The binder covers a surface of the molybdopterin synthase sulfur carrier subunit from Planctomycetota that spans several strands, their neighbouring loops and the C-terminal tail. Exposed hydrophobic side chains lie here beside an acidic loop, and the 65-residue minibinder meets them with its first two helices. All structures and binding outcomes described here come from computation, not from experiment.

Target sequence: MNLNILLFASLKDAAGSSTIEIQMTEGDRVADLIEAIRRDHPQLSERLDHVRVALGDEFVTPETVITEGAELALIPPVSGG

Starting binder sequence: SRQVIKQFYILERAYLKAIDKEELIKVLEDYGKEDPDFKEIYEEVKDMTVEELNEFAEEAEEELQ

Here is the predicted structure of the unmutated complex.
Amino acid sequence: MNLNILLFASLKDAAGSSTIEIQMTEGDRVADLIEAIRRDHPQLSERLDHVRVALGDEFVTPETVITEGAELALIPPVSGG
Amino acid sequence: SRQVIKQFYILERAYLKAIDKEELIKVLEDYGKEDPDFKEIYEEVKDMTVEELNEFAEEAEEELQ
């Protein structure tokens, strides 16, 4: 399944786009998505260490299973915190 | 811009569902340091209640349609 991932703030800037397309397997979890992004977009890798993930309009955990049609966003934390 | 409005809507909904309005405001302030659109949003919403934030986000969502 192909997912379009919304990238916020510094993730958007580092990727050069507000979205990226990631191919996933049914049954994959949010943690698997993060690792796929690290692989496909290594320039984002360090920024992903503390990102929050929203599924639709609520935060989810790395153990959350991703289903077809999921709308996902990566939200970086406050910098310099 | 429409992208910023969509980003704000997702942020607002996710943080308010997590009952963390204070973090939402901090995130908007931080993003506003490098993005004038988020600075404008931060200045608009920093003193709003949760109820006012929900209404503001709903109006923004209607403009995306």

At the start, the binder's first helix runs from target Ser18, across Phe8 and Ile75, to Asp57, Glu58 and Phe59. Its second helix lies against target Ala9 and the tail from Pro76 to Ser79. Every change is made in the binder, and each candidate is compared with the template, the best design up to that point.

The first candidate changes glutamine 7 to lysine in the first helix and leucine 28 to isoleucine in the second, and is predicted to weaken binding sharply. Gln7 rests on target Phe8 in the template, while Leu28 has no lasting target contact. The candidate cannot be placed reliably, so contacts do not show which change is responsible.

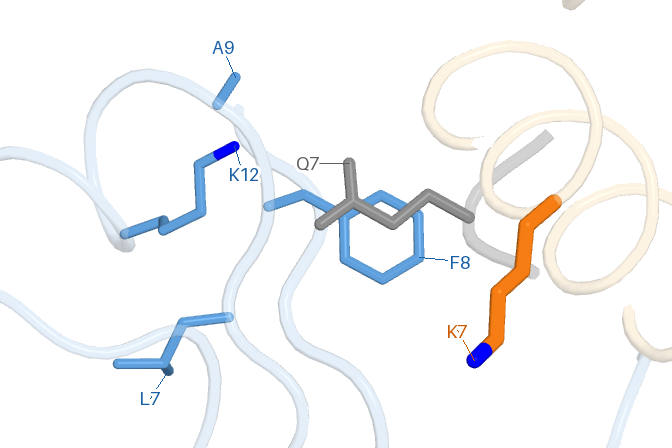
Glutamine 7 to lysine, overlaid on the template's pose near target Phe8 and Lys12, with the old side chain gray, the new one orange and target residues blue. Only one of the repeated predictions is pictured each time, with dashes for its possible hydrogen bonds; the discussion ignores those that don't recur across predictions.

Valine 4 to methionine in the first helix, with tyrosine 31 to phenylalanine in the second, is disfavored by the calculation. Position 4 stays clear of the target. Without the hydroxyl, position 31 loses its hydrogen bond to the backbone of target Pro76, though the ring lies against Phe8, Ala9 and Pro76. Either change could account for the decline.

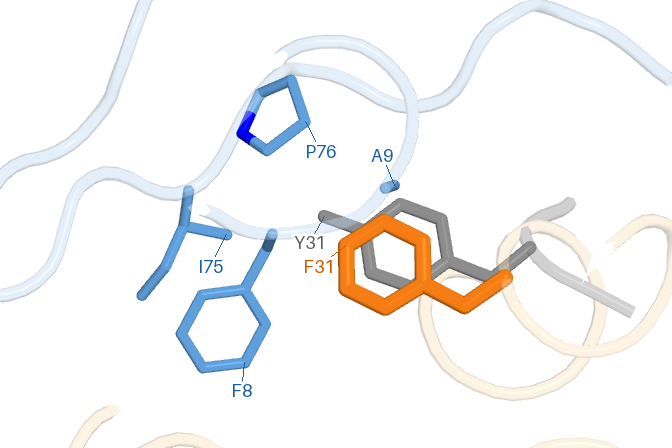
Tyrosine 31 to phenylalanine beside target Phe8, Ala9, Ile75 and Pro76.

Changing glutamine 3 to valine, leucine 11 to lysine and alanine 14 to leucine, all in the first helix, is predicted to be severely damaging. No dependable binding mode emerges. In the template, Gln3 hydrogen-bonds to target Ser18, Leu11 covers Phe8 and Ile75, and Ala14 makes a backbone-to-backbone hydrogen bond with Asp57. Burying a charge or crowding that close approach could each be costly.

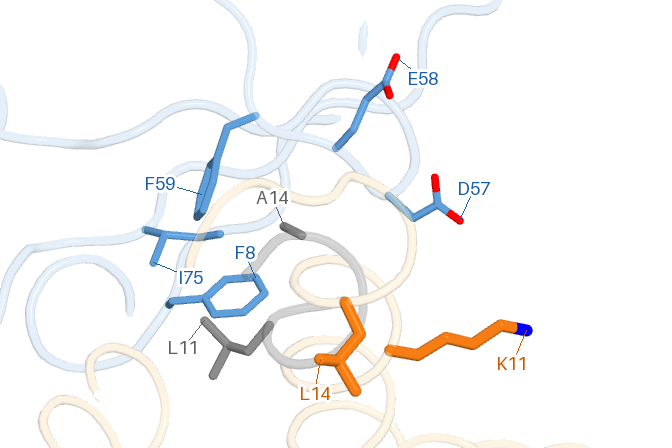
Leucine 11 to lysine and alanine 14 to leucine, overlaid on the template's pose near target Phe8, Asp57, Phe59 and Ile75.

With glutamine 7 to glutamate, isoleucine 10 to tyrosine and arginine 13 to glutamate, the next candidate comes out far behind in the prediction. Its position on the target is uncertain. Gln7 and Ile10 originally touch target Phe8, and Arg13 lies against Asp57, an acid likely to repel a glutamate.

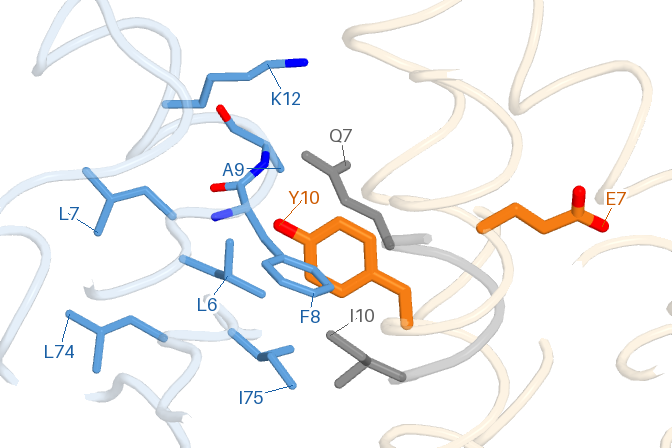
Isoleucine 10 to tyrosine and glutamine 7 to glutamate, overlaid on the template's pose near target Leu6, Phe8 and Lys12.

Glutamine 7 to lysine, now paired with glutamate 12 to alanine in the same helix, is predicted to boost binding greatly. Lys7 keeps the contact with target Phe8, extends along Leu6 and hydrogen-bonds to the backbone of Leu7, a good match for a long nonpolar stem with a donor at its tip. Position 12 has no persistent contact before or after. Elsewhere, binder Ile10 reaches target Ala73 and binder Arg13 forms a salt bridge with Asp57. Since Lys7 also appears in the first candidate, its effect seems to depend on the accompanying change. Both changes enter the template.

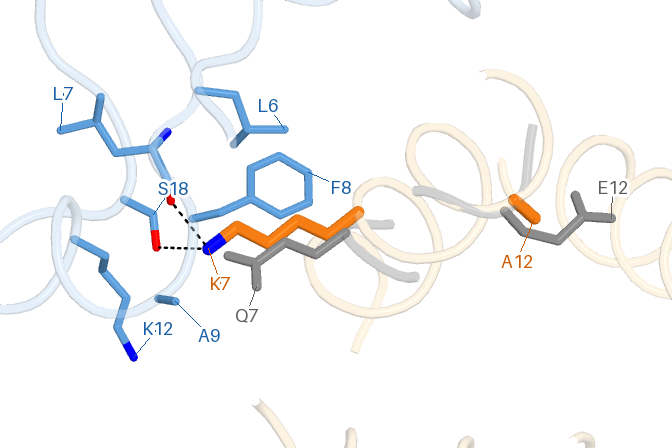
Glutamine 7 to lysine and glutamate 12 to alanine, with target Leu6, Leu7, Phe8 and Ser18.

The calculation strongly disfavors the combination of alanine 14 to tryptophan, tyrosine 15 to histidine and, in the second helix, glutamate 23 to aspartate. It finds no convincing placement. Ala14 fits closely against target Glu58 and Phe59, probably leaving little room for an indole. Tyr15 also leans on Phe59, whereas Glu23 only grazes Val78.

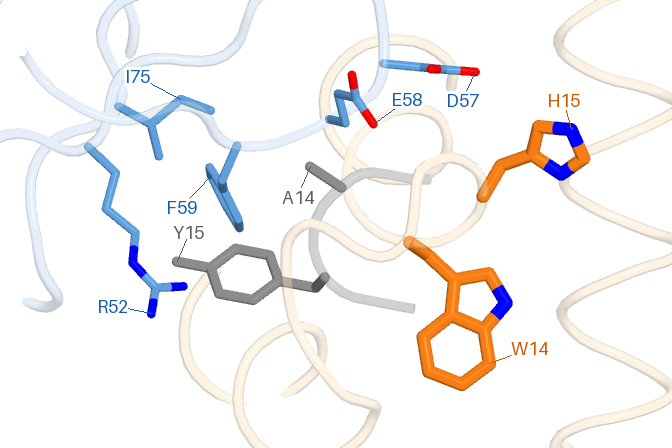
Alanine 14 to tryptophan and tyrosine 15 to histidine, overlaid on the template's pose near target Asp57, Glu58 and Phe59.

Tyrosine 15 to arginine, glutamate 23 to glycine and glutamate 34 to leucine together are predicted to diminish binding drastically, leaving the binding mode unresolved. Removing Glu34, in the second helix, should relieve repulsion from target Asp13. However, target Phe59 loses an aromatic partner, and glycine may destabilize that helix.

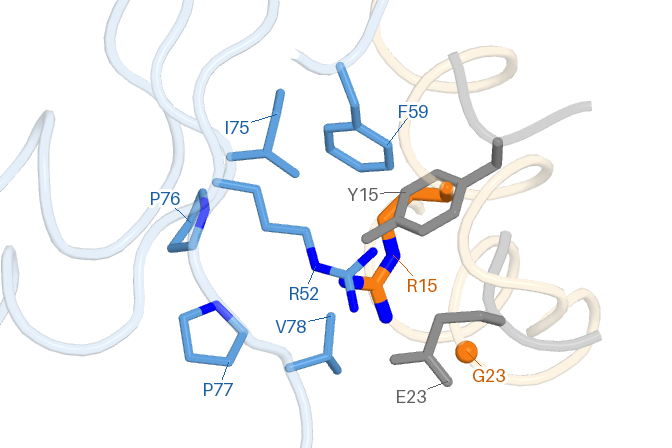
Tyrosine 15 to arginine and glutamate 23 to glycine, with target Arg52, Phe59 and Val78.

A candidate carrying lysine 7 to alanine and leucine 11 to lysine falls far behind in the prediction and has no trustworthy placement. Alanine is too short to reproduce the reach of Lys7 to the target's Leu7 backbone, and lysine again brings charge to the spot where Leu11 covers target Phe8 and Ile75.

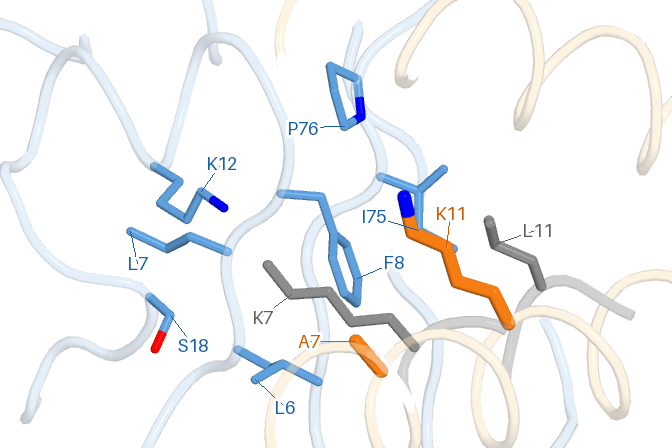
Leucine 11 to lysine and lysine 7 to alanine, with target Leu7, Phe8 and Ile75.

Lysine 6 to arginine, aspartate 20 to glutamate and tyrosine 31 to phenylalanine are jointly predicted to be advantageous. In the first helix, Arg6 preserves a salt bridge to target Glu71. In the following loop, Glu20 forms one with target Arg52 that the shorter aspartate lacks. Phe31 again trades the hydrogen bond to target Pro76 for nonpolar contact, so that bond appears dispensable here. Binder Tyr9 loses a hydrogen bond to target Asp57, and binder Ile10 eases away from Ala73. The new salt bridge is a plausible source of the gain, but is not tested alone. All three changes are carried forward.

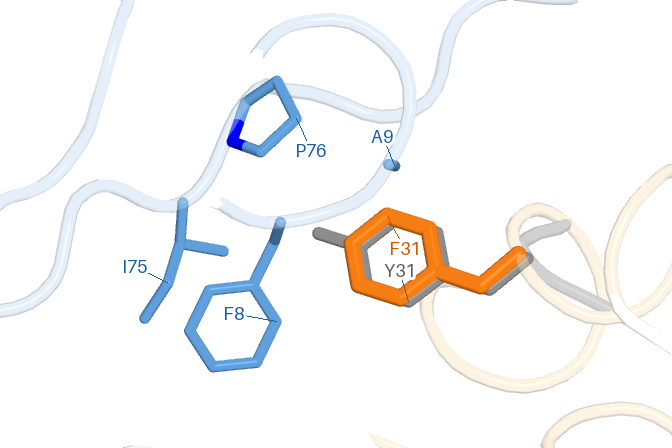
Tyrosine 31 to phenylalanine, with target Phe8, Ala9, Ile75 and Pro76.

Alanine 14 to proline, tyrosine 15 to phenylalanine and valine 27 to threonine are together predicted to weaken binding. Pro14 adds contact with target Ala54 but loses the backbone hydrogen bond to Asp57, and Phe15 reaches Ile75 as well as Phe59. In the second helix, the more polar Thr27 only brushes target Val78, against which valine sits firmly. Binder Lys7 also loses its hold on target Leu6, Leu7 and Phe8.

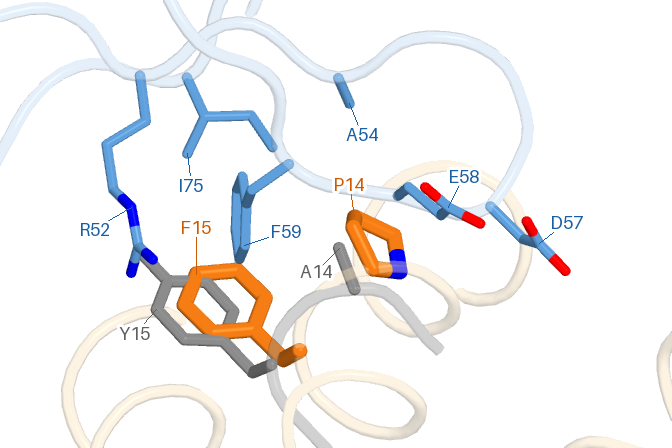
Alanine 14 to proline and tyrosine 15 to phenylalanine, with target Ala54, Asp57, Phe59 and Ile75.

The candidate combining tyrosine 9 to arginine, arginine 13 to histidine and glutamate 23 to methionine comes out behind in the prediction. Position 9 loses a marginal contact with target Asp57, and position 23 still just skims Val78. His13 hydrogen-bonds to target Asp57 but, being mostly neutral, does not keep the salt bridge, which may explain the loss.

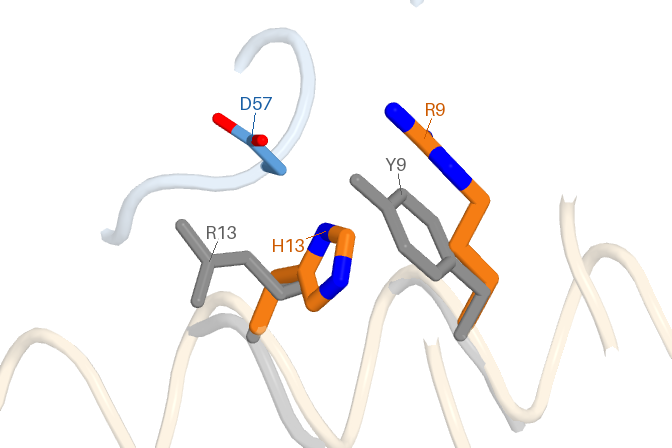
Arginine 13 to histidine and tyrosine 9 to arginine beside target Asp57.

Isoleucine 10 to valine, joined to alanine 14 to proline and tyrosine 15 to phenylalanine, is heavily disfavored by the calculation. Val10 settles on target Leu6, where isoleucine lightly touches a wider patch. Phe15 again gains target Ile75, while Pro14 lacks the Asp57 backbone bond. Binder Arg13 picks up target Gly56 and Glu71, but binder Lys7 lets go of Leu7, Phe8 and Ser18.

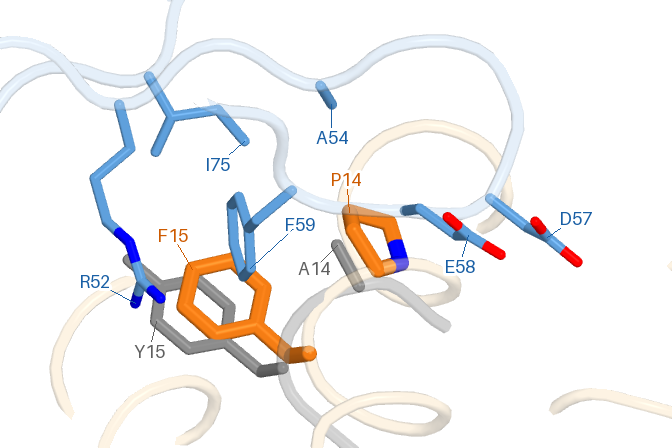
Alanine 14 to proline and tyrosine 15 to phenylalanine among target Arg52, Asp57, Glu58 and Phe59.

Alanine 14 to proline with only valine 27 to threonine is predicted to diminish binding. The backbone bond to target Asp57 disappears, contact with Val78 loosens, and binder Lys7 loses its hydrogen bonds to target Leu7 and Ser18. This pair therefore sets the design back even with Tyr15 retained.

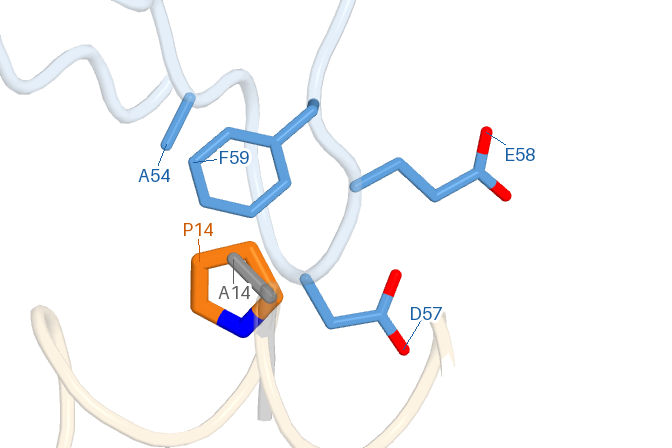
Alanine 14 to proline, with target Ala54, Asp57, Glu58 and Phe59.

When alanine 14 to proline accompanies phenylalanine 38 to tryptophan in the third helix, binding is predicted to weaken greatly. Trp38 reaches target Phe8, with which the original ring has no stable contact. Yet target Asp57 loses both the backbone bond and the salt bridge from binder Arg13. Every Pro14 candidate also loses the bond from Lys7 to the target's Leu7 backbone, suggesting that proline disturbs how the whole helix sits.

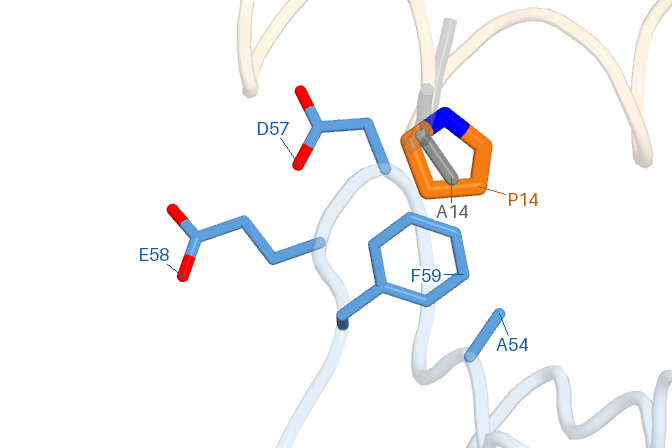
Alanine 14 to proline facing target Ala54, Asp57 and Phe59.

Isoleucine 10 to tyrosine with leucine 11 to methionine is predicted to be highly damaging. Tyr10 lies on target Leu6, while Met11 keeps Phe8 but loses Ile75. Binder Lys7 parts from target Leu7, Phe8 and Ser18, perhaps displaced by the bulky ring nearby. A new salt bridge from binder Lys17 to target Glu58 evidently does not compensate.

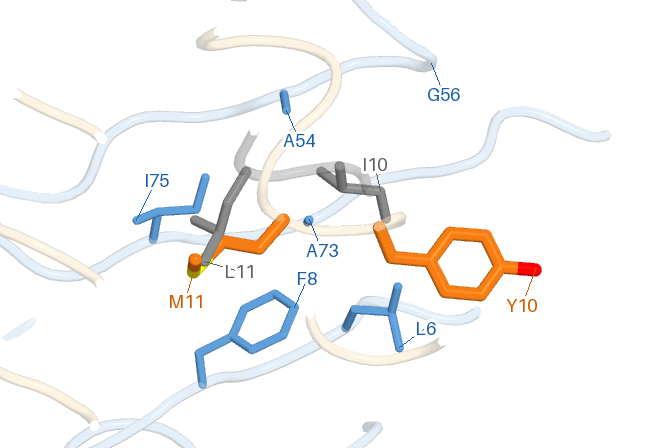
Isoleucine 10 to tyrosine and leucine 11 to methionine, with target Leu6, Phe8, Ala73 and Ile75.

Arginine 13 to serine plus alanine 14 to valine is disfavored by the calculation. Both new residues touch target Asp57, but Ser13 cannot form the salt bridge and Val14 loses the backbone bond. Binder Lys17 gains a salt bridge to target Glu58, while binder Lys7 moves near the like charge of target Lys12.

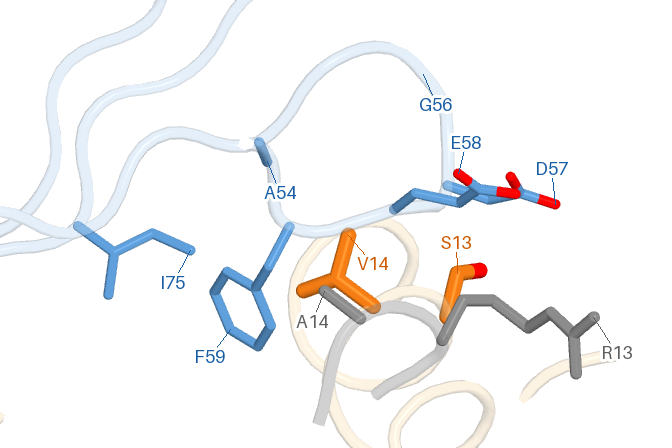
Alanine 14 to valine and arginine 13 to serine, with target Asp57, Glu58 and Phe59.

Changing glutamine 3 to alanine and arginine 13 to leucine puts the candidate far behind in the prediction, with no reliable arrangement on the target. In the template, Gln3 touches target Leu6 and hydrogen-bonds to Ser18, and Arg13 pairs with Asp57. Neither nonpolar replacement can supply these polar links.

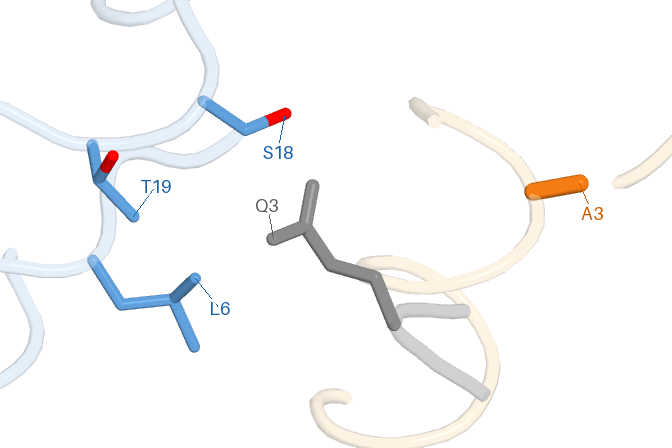
Glutamine 3 to alanine, overlaid on the template's pose near target Leu6, Ser18 and Thr19.

Leucine 11 to isoleucine with alanine 14 to serine is predicted to diminish binding steeply. Ser14 retains the bond to target Asp57 and adds one to the backbone of Glu58. Ile11, branched closer to the main chain, keeps target Phe8 but misses Ile75, and binder Lys7 loses its bond to Ser18. These modest shifts do not fully explain so large a decline.

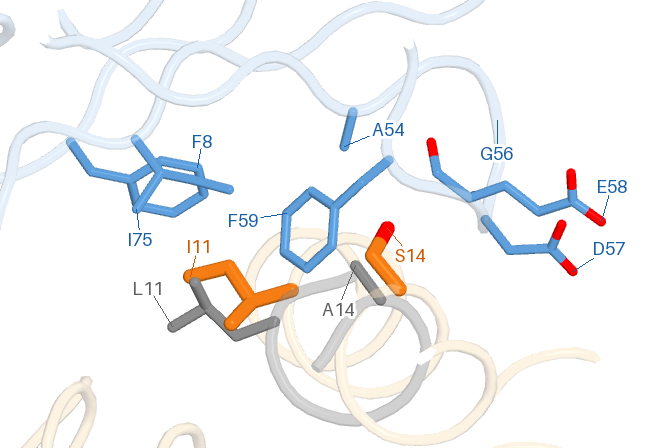
Alanine 14 to serine and leucine 11 to isoleucine, with target Phe8, Asp57, Glu58 and Ile75.

The best design overall is thus the ninth candidate, carrying Arg6, Lys7, Ala12, Glu20 and Phe31. Its interface is modelled with confidence, and it comes out far ahead of the starting binder in the prediction.

Final binder sequence: SRQVIRKFYILARAYLKAIEKEELIKVLEDFGKEDPDFKEIYEEVKDMTVEELNEFAEEAEEELQ

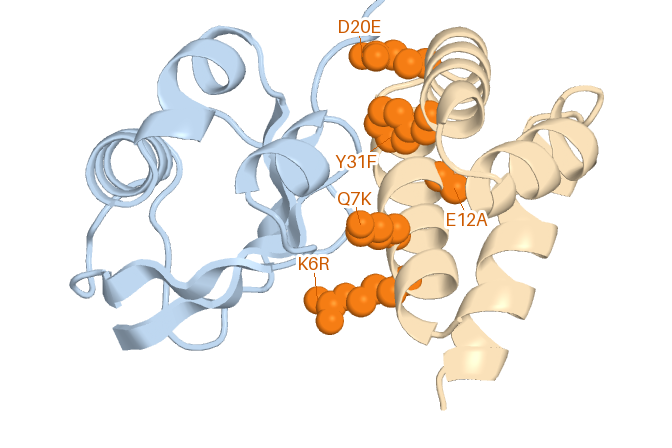
The final complex, with the target pale blue, the binder pale orange and side chains that differ from the start shown as orange spheres.

The predictions favor a hydrophobic centre secured by polar contacts, although changes made in groups leave individual contributions uncertain. At the centre, binder Leu11 spans target Phe8 and Ile75, Ala14 stays small enough for a backbone bond to Asp57, and aromatic Tyr15 meets Phe59. Binder Val27 and Phe31 give nonpolar cover to target Val78 and Pro76, while Asp30 hydrogen-bonds to Ser79. Around the edge, the calculation favors long hydrogen-bond donors at binder positions 3 and 7 for target Ser18 and the Leu7 backbone, positive charge at 6 for Glu71 and at 13 and 17 for Asp57, and glutamate at 20 for Arg52. It disfavors candidates with tyrosine at position 10, a charged or reshaped side chain at 11, no positive charge at 13, proline or other larger residues at 14, or threonine at 27, even where they make new contacts.